The target was the spermatogenesis-associated protein 20-like TRX domain-containing protein: MAENRLKNETSPYLLQHAHNPVDWYAWNEESLKKAKDENKPIFLSVGYSACHWCHVMAHESFENEDVAKFMNENFVNIKVDREERPDLDDIYQKVCQIATGQGGWPLSVFLTPYQKPFYVGTYFPVLDSYGRPGFGSICRQLAQAWKEKPKDIEKSADNFLVALQKTETVKSIFKVRQDYFG

The starting nanobody, numbered sequentially rather than by an antibody scheme, was: DVQLVESGGGLVQPGGSLRLSCAASGFAFSIYAMGWFRQAPGKEREFIGGIGPLSDSTYYAVSVKGRFTISRDNSKNTLYLQMNSLRPEDTAVYYCAASLSPKALRKGQPAYWGQGTLVTVSS

Folding the sequences together gives this model.
Amino acid sequence: MAENRLKNETSPYLLQHAHNPVDWYAWNEESLKKAKDENKPIFLSVGYSACHWCHVMAHESFENEDVAKFMNENFVNIKVDREERPDLDDIYQKVCQIATGQGGWPLSVFLTPYQKPFYVGTYFPVLDSYGRPGFGSICRQLAQAWKEKPKDIEKSADNFLVALQKTETVKSIFKVRQDYFG
Amino acid sequence: DVQLVESGGGLVQPGGSLRLSCAASGFAFSIYAMGWFRQAPGKEREFIGGIGPLSDSTYYAVSVKGRFTISRDNSKNTLYLQMNSLRPEDTAVYYCAASLSPKALRKGQPAYWGQGTLVTVSS
Repeated sequence: MAENRLKNETSPYLLQHAHNPVDWYAWNEESLKKAKDENKPIFLSVGYSACHWCHVMAHESFENEDVAKFMNENFVNIKVDREERPDLDDIYQKVCQIATGQGGWPLSVFLTPYQKPFYVGTYFPVLDSYGRPGFGSICRQLAQAWKEKPKDIEKSADNFLVALQKTETVKSIFKVRQDYFG
Repeated sequence: DVQLVESGGGLVQPGGSLRLSCAASGFAFSIYAMGWFRQAPGKEREFIGGIGPLSDSTYYAVSVKGRFTISRDNSKNTLYLQMNSLRPEDTAVYYCAASLSPKALRKGQPAYWGQGTLVTVSS
């Protein structure tokens, strides 16, 4: 019976996740203000309805009660349908390509409250495997880094912004933020 | 500015041990995968091992497995390489590297490189 804010959306992809134990928000003024007011990083998940690995990740991690509890306590969790927001998808896909050499879906991005990315990837399994961190470990360690070394997180975020300044993507990020929320 | 500064290189006899350090600054060290590479004179740079982001999981090239140990101290933003049972073939410039992607690191495509420290294994 638990429902998150996605129940109020029209995207079939978002509606499929309205009953996840993760307290998902849509990308809007409420969720962005919540991140600023509570000084919490944002976890952004971007996908689409026909994305196989998006549903695998949701089943493994976002429907896991322990993972969801940790996420709800430490992040403002925002889910985006790339078909509704191709502008956001384009921007953060470019960040993923710069950071990891690859893109794809699901797209997993950790942001400052001012939407600056500091950690990015695509699919993460729920458990650690073969030197690859699982999603639970990632969430735990990023929440810890946010609390203990916020200046280092900001430096990493600034490094991504510098890398993006040499592309058309920088203009899109700033214009979307200014036009939509400002 | 991102910096990776290696130290601890030098001359050591075969069979000896040496410990390298890599001091990191300018980024959130704990969330990056870290690795060591080496380049012997006249050869291509070779990945020798790494340690995953946010964990203590390590992995090594076959040529050094069992002899080299990688560790990190996130409180000091420092990566370590303990080299034991050194051989003349281990003579190289050793580089520290950082990536958000362990796969990119293993492929020799890290986001950041250090300047290197020379290790010479000779009688």

Every verdict on binding came from a predicted interface, so structures and outcomes alike were computed, not measured.

The first mutant, Phe27→Pro in the nanobody's CDR1, came out behind in the prediction. Phe27 had only grazed the target helix carrying Asp152, Ser156 and Asn159, yet the mutant could not be placed reliably. Proline restricts the backbone and may have distorted the loop.

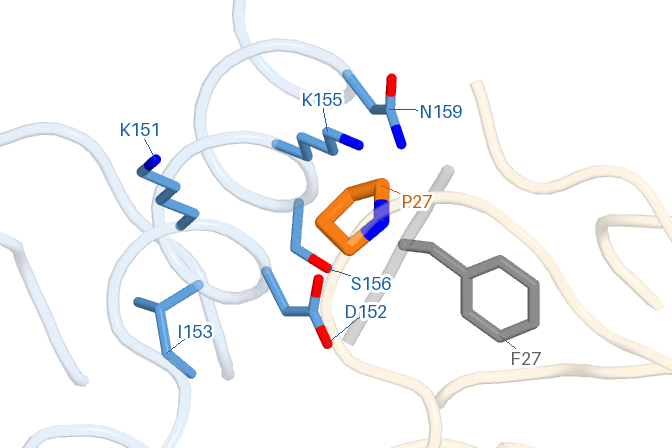
Phe27→Pro is overlaid on the earlier pose near target Asp152, Ser156 and Asn159, with the old side chain gray, the new one orange and target residues blue. Dashes in these pictures mark polar contacts in a single prediction; a bond that most other predictions lack is treated as absent in the text.

Ser30→Ala/Ile31→Tyr, also in CDR1, was predicted to diminish binding. Ser30 had brushed the target's Ala145, while Ile31 rested against its Tyr119 and Leu142. No convincing pose emerged. Tyrosine may have been too bulky for that hydrophobic patch, although the two mutations were not separated.

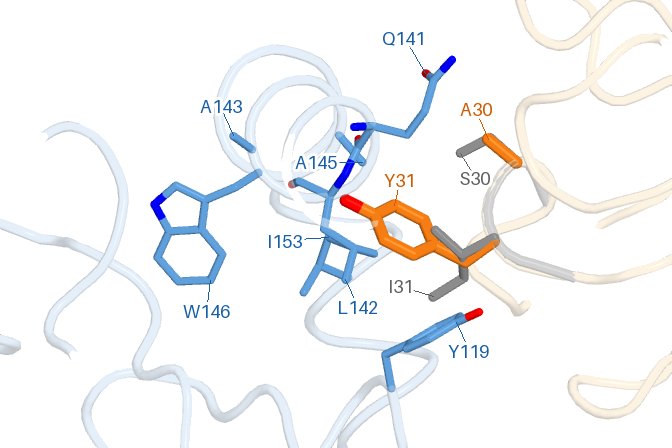
Ser30→Ala/Ile31→Tyr is overlaid on the earlier pose beside target Tyr119, Leu142 and Ala145.

Ile31→Val left the modelled interaction about as strong as before and was not kept. The shorter side chain only skimmed target Phe118 and Leu142. The pose shifted, however, bringing the nanobody's Tyr32 and Pro53 against target Ser156 and Tyr119 respectively, which perhaps compensated.

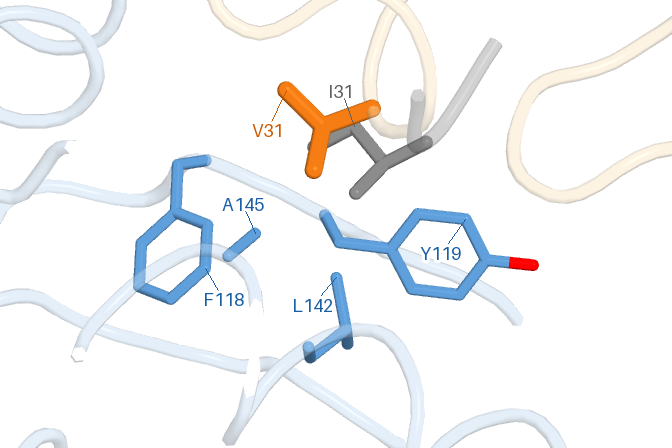
Ile31→Val is shown with target Phe118, Tyr119 and Leu142.

With Gly26→Tyr in CDR1, the modelled interaction got weaker. The glycine backbone had hydrogen-bonded to target Asn159, and the mutant found no dependable placement. A large ring may have been hard to accommodate here.

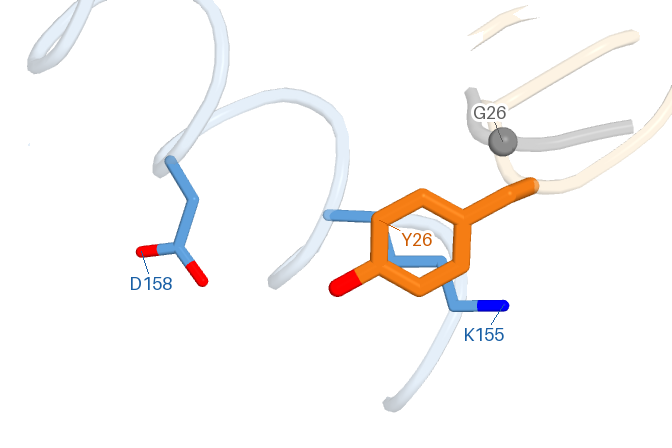
Gly26→Tyr is overlaid on the earlier pose near target Lys155 and Asp158.

Tyr32→Leu, in the same loop, fell behind in the prediction. Tyr32 had made only glancing contact with target Ser156 and Phe160, and the mutant's pose was uncertain, so the contacts did not explain the loss.

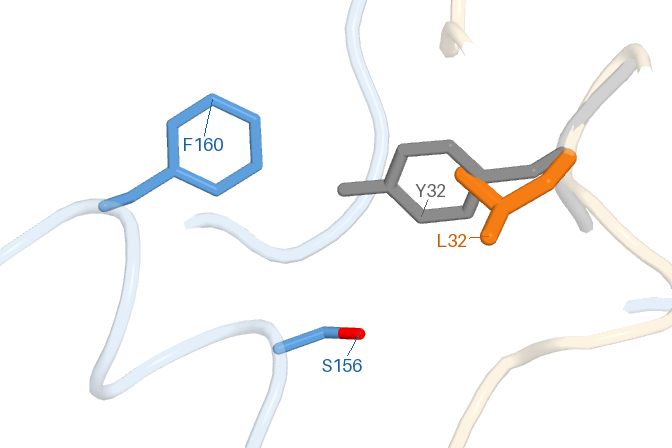
Tyr32→Leu is overlaid on the earlier pose beside target Ser156 and Phe160.

In CDR3, Pro102→His/Arg106→Glu was predicted to diminish binding. Pro102 had just reached target Gly131, and Arg106 had no consistent partner. With no trustworthy pose for the mutant, the cause remained unclear.

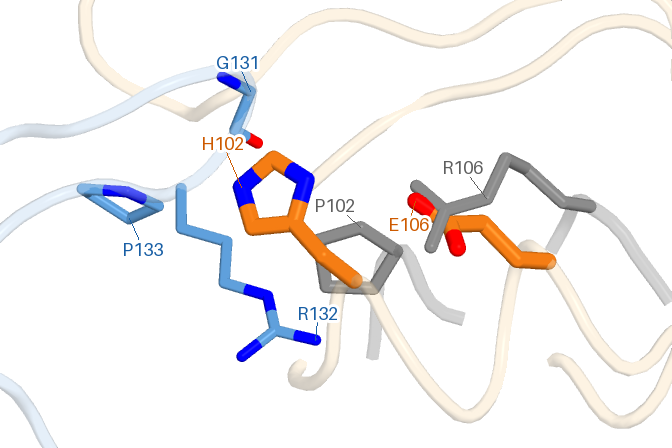
Pro102→His/Arg106→Glu is shown with target Gly131, Arg132 and Pro133.

Ala111→Ile, further along CDR3, came out ahead in the prediction and became the parent sequence. Alanine had made no lasting contact, whereas isoleucine packed against target Ala99 and Phe160. The pose shifted, and the nanobody's Ala104 settled onto target Thr100. The larger aliphatic side chain probably buried hydrophobic surface that a methyl group could not reach.

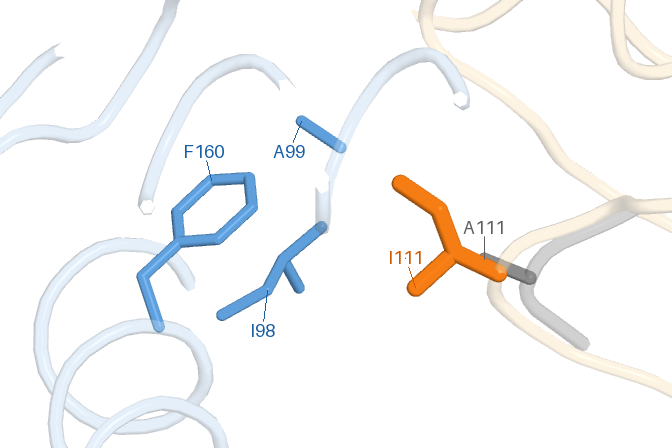
Ala111→Ile is shown with target Ile98, Ala99 and Phe160.

Lys103→Glu/Lys107→Arg, both in CDR3, was predicted to boost binding greatly and was carried forward. Lys103 had merely brushed target Gln102, but glutamate lay against target Arg132 and formed a salt bridge with it. Where Lys107 had lacked a stable partner, arginine hydrogen-bonded to the backbone of target Thr100 and leaned on the nearby Gln102. Both the complementary charge and the new hydrogen bond plausibly helped, but neither was tested alone.

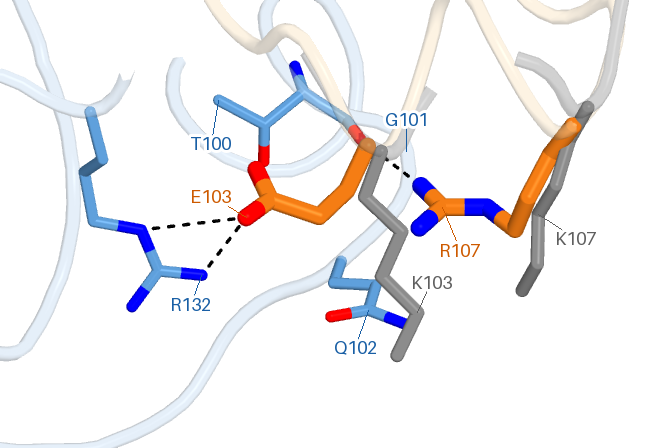
Lys103→Glu/Lys107→Arg is shown with target Thr100, Gln102 and Arg132.

With Tyr32→His/Pro102→Arg, the modelled interaction got stronger, and this mutant became the parent sequence. His32 still grazed target Ser156 but no longer reached Phe160. Pro102 had no regular contact by then, while arginine packed against target Arg132 despite their like charges. Guanidinium groups can stack, and the nanobody's adjacent Glu103 may have offset the repulsion. In CDR2, Leu54 gained packing with target Leu142 and Ser55 a hydrogen bond to the target's Gly131 backbone, while the nanobody's Pro53 and Arg107 lost their packing with target Pro133 and Gln102. The gain could not be assigned to either mutation.

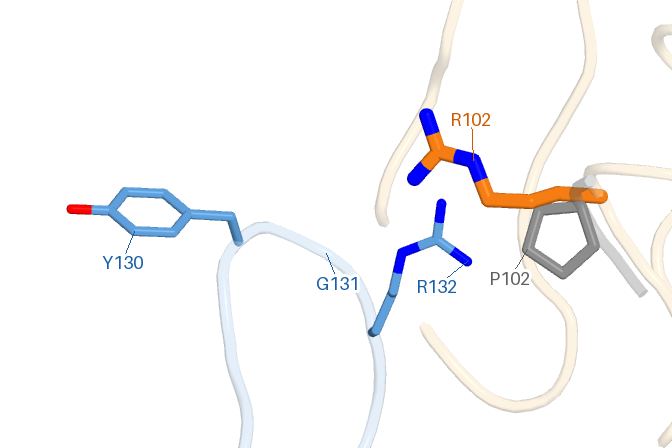
Pro102→Arg is shown with target Tyr130, Gly131 and Arg132.

Gly26→Gln made no appreciable difference to predicted binding, and the parent sequence stood. Glutamine preserved the backbone hydrogen bond to target Asn159, although the nanobody's Tyr112 lost its bond to that residue. A flexible side chain apparently fitted where tyrosine had not.

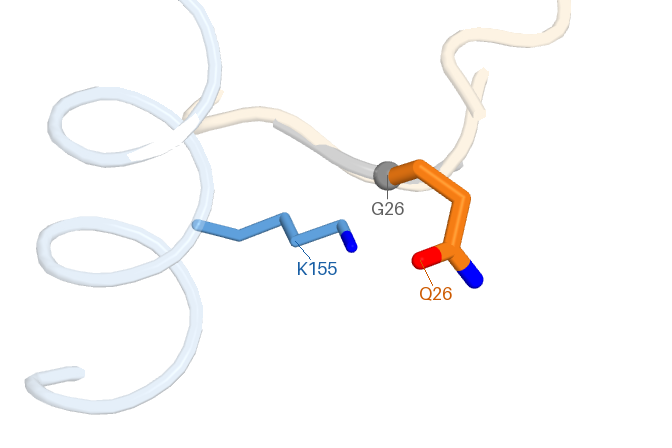
Gly26→Gln is shown near target Lys155.

Phe27→Ser/Tyr112→Gln came out behind in the prediction. In CDR3, glutamine did not keep the tyrosine's hydrogen bond to target Asn159, while Ser27 retained only light contact with target Asp152 and Lys155. CDR1 repacked along the helix, and its Gly26 and Ala28 lost their backbone hydrogen bonds to target Asn159 and Ser156. Either aromatic residue could have been supporting that arrangement.

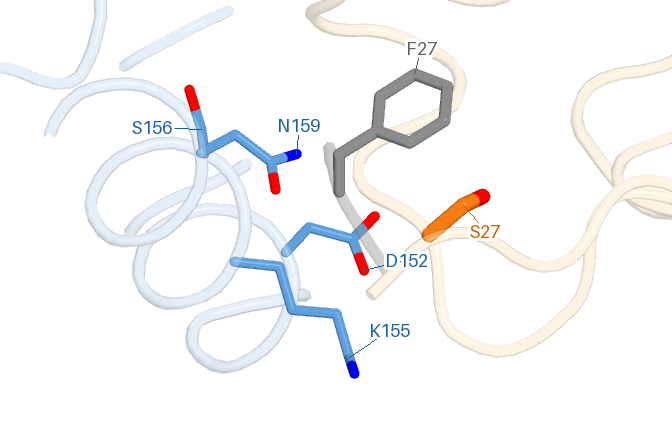
Phe27→Ser is shown with target Asp152, Lys155, Ser156 and Asn159.

Ser55→Tyr in CDR2 made the modelled interaction much weaker. The serine's hydrogen bond to the target's Gly131 backbone gave way to faint contacts with Gly131, Pro133 and Gln141. The pose moved, presumably to accommodate the ring, and both CDR1 backbone bonds broke. A new salt bridge from the nanobody's Asp56 to target Arg132 did not rescue it.

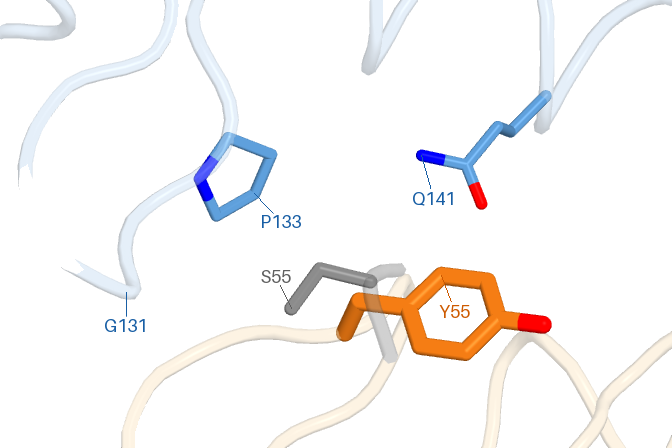
Ser55→Tyr is shown with target Gly131, Pro133 and Gln141.

Phe27→Gly/Leu54→Trp finished far behind in the prediction. Leu54 had nestled among target Tyr119, Ile138, Gln141 and Leu142, with a backbone hydrogen bond to Gln141. In a shifted pose, tryptophan kept Tyr119 and Leu142 but otherwise lay against target Ala145, Asp152, Ile153 and Ser156. Gly27 only skimmed target Lys155, and the CDR1 backbone bonds were lost again. An oversized indole, a slacker CDR1 or both could have been responsible.

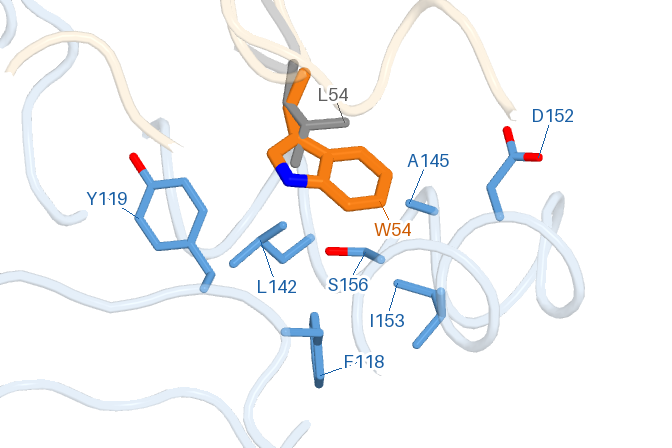
Leu54→Trp is shown with the earlier nanobody overlaid on the new pose, among target Tyr119, Leu142, Ala145 and Ile153.

Arg102→Asp was predicted to diminish binding sharply. An acid might have seemed a natural partner for target Arg132, but aspartate made no persistent contact where arginine had packed. The nanobody also lost Glu103's salt bridge to Arg132, Leu100's packing with target Tyr119 and Gly26's bond to target Asn159. Adjacent carboxylates may have repelled each other and rearranged CDR3.

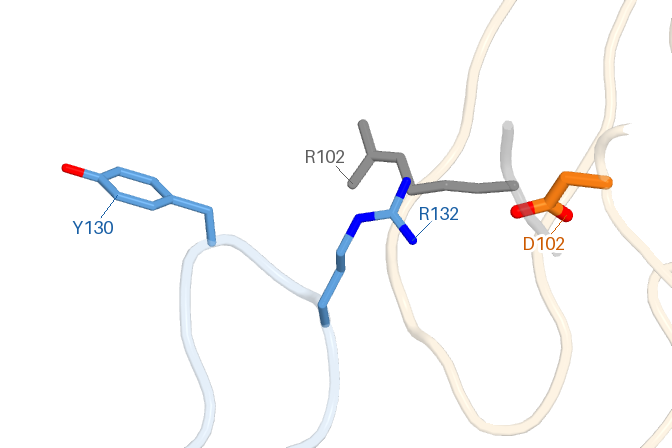
Arg102→Asp is shown with target Tyr130 and Arg132.

With Arg102→Pro/Glu103→Gly, the modelled interaction weakened. Neither replacement engaged the target consistently, so both the packing and the salt bridge with target Arg132 disappeared, which probably accounted for the decline.

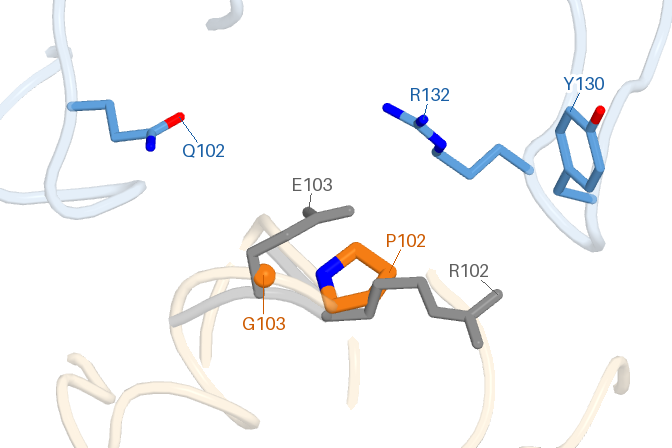
Arg102→Pro/Glu103→Gly is shown with target Gln102, Tyr130 and Arg132.

Ala28→Ser in CDR1 trailed the parent sequence in the prediction. Like alanine, serine sat against target Asp152 and Ile153 and made the backbone bond to Ser156, while the nanobody's Ile31 gained contact with Ile153. The contacts offered no explanation, though partly burying a hydroxyl may have carried a cost.

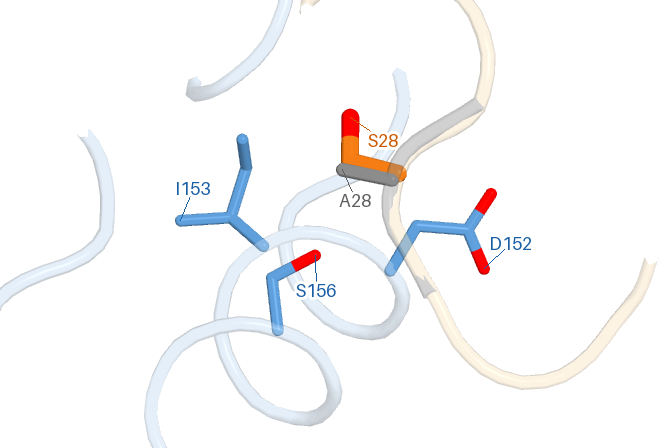
Ala28→Ser is shown with target Asp152, Ile153 and Ser156.

The best of the series, far ahead of the start in the prediction and with a confidently modelled interface, carried Tyr32→His/Pro102→Arg/Lys103→Glu/Lys107→Arg/Ala111→Ile: DVQLVESGGGLVQPGGSLRLSCAASGFAFSIHAMGWFRQAPGKEREFIGGIGPLSDSTYYAVSVKGRFTISRDNSKNTLYLQMNSLRPEDTAVYYCAASLSREALRRGQPIYWGQGTLVTVSS

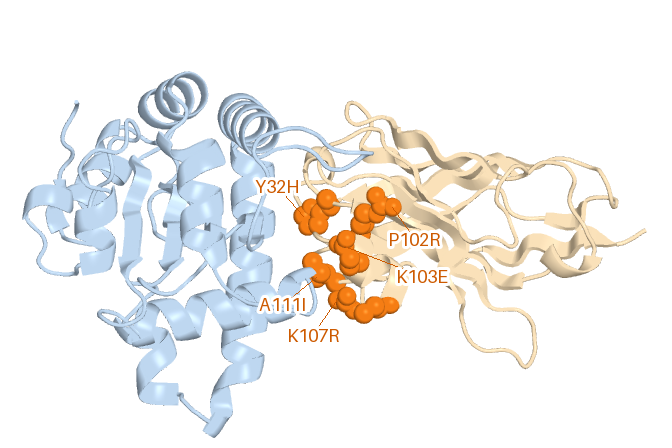
The whole final complex is shown with the target pale blue, the nanobody pale orange and the side chains that differ from the start as orange spheres.

Against this target, the predictions favored aliphatic side chains on two hydrophobic patches: the nanobody's Leu100 and Ile111 on target Ala99 and Phe160, and its Ile31 and Leu54 around target Leu142, with valine tolerated at 31. They also favored Arg102 and Glu103 in CDR3 engaging target Arg132 together, and the nanobody's Arg107 bonding to the target's Thr100 backbone, although these residues, like His32, arrived in paired mutations. Small nanobody residues suited the close approaches, with Ser55 at target Gly131, Ala28 at target Ser156, and Gly26 (or glutamine) at target Asn159, which also bonded to the nanobody's Tyr112.

The predictions disfavored tyrosine at nanobody positions 26 and 55, proline at 27, serine at 28, leucine at 32 and a second acid at 102. Paired mutations that put large aromatics at 31 or 54, or removed them from 27 and 112, also fell behind. New contacts generally did not pay in the predictions when CDR1 lost its backbone hydrogen bonds to the target helix.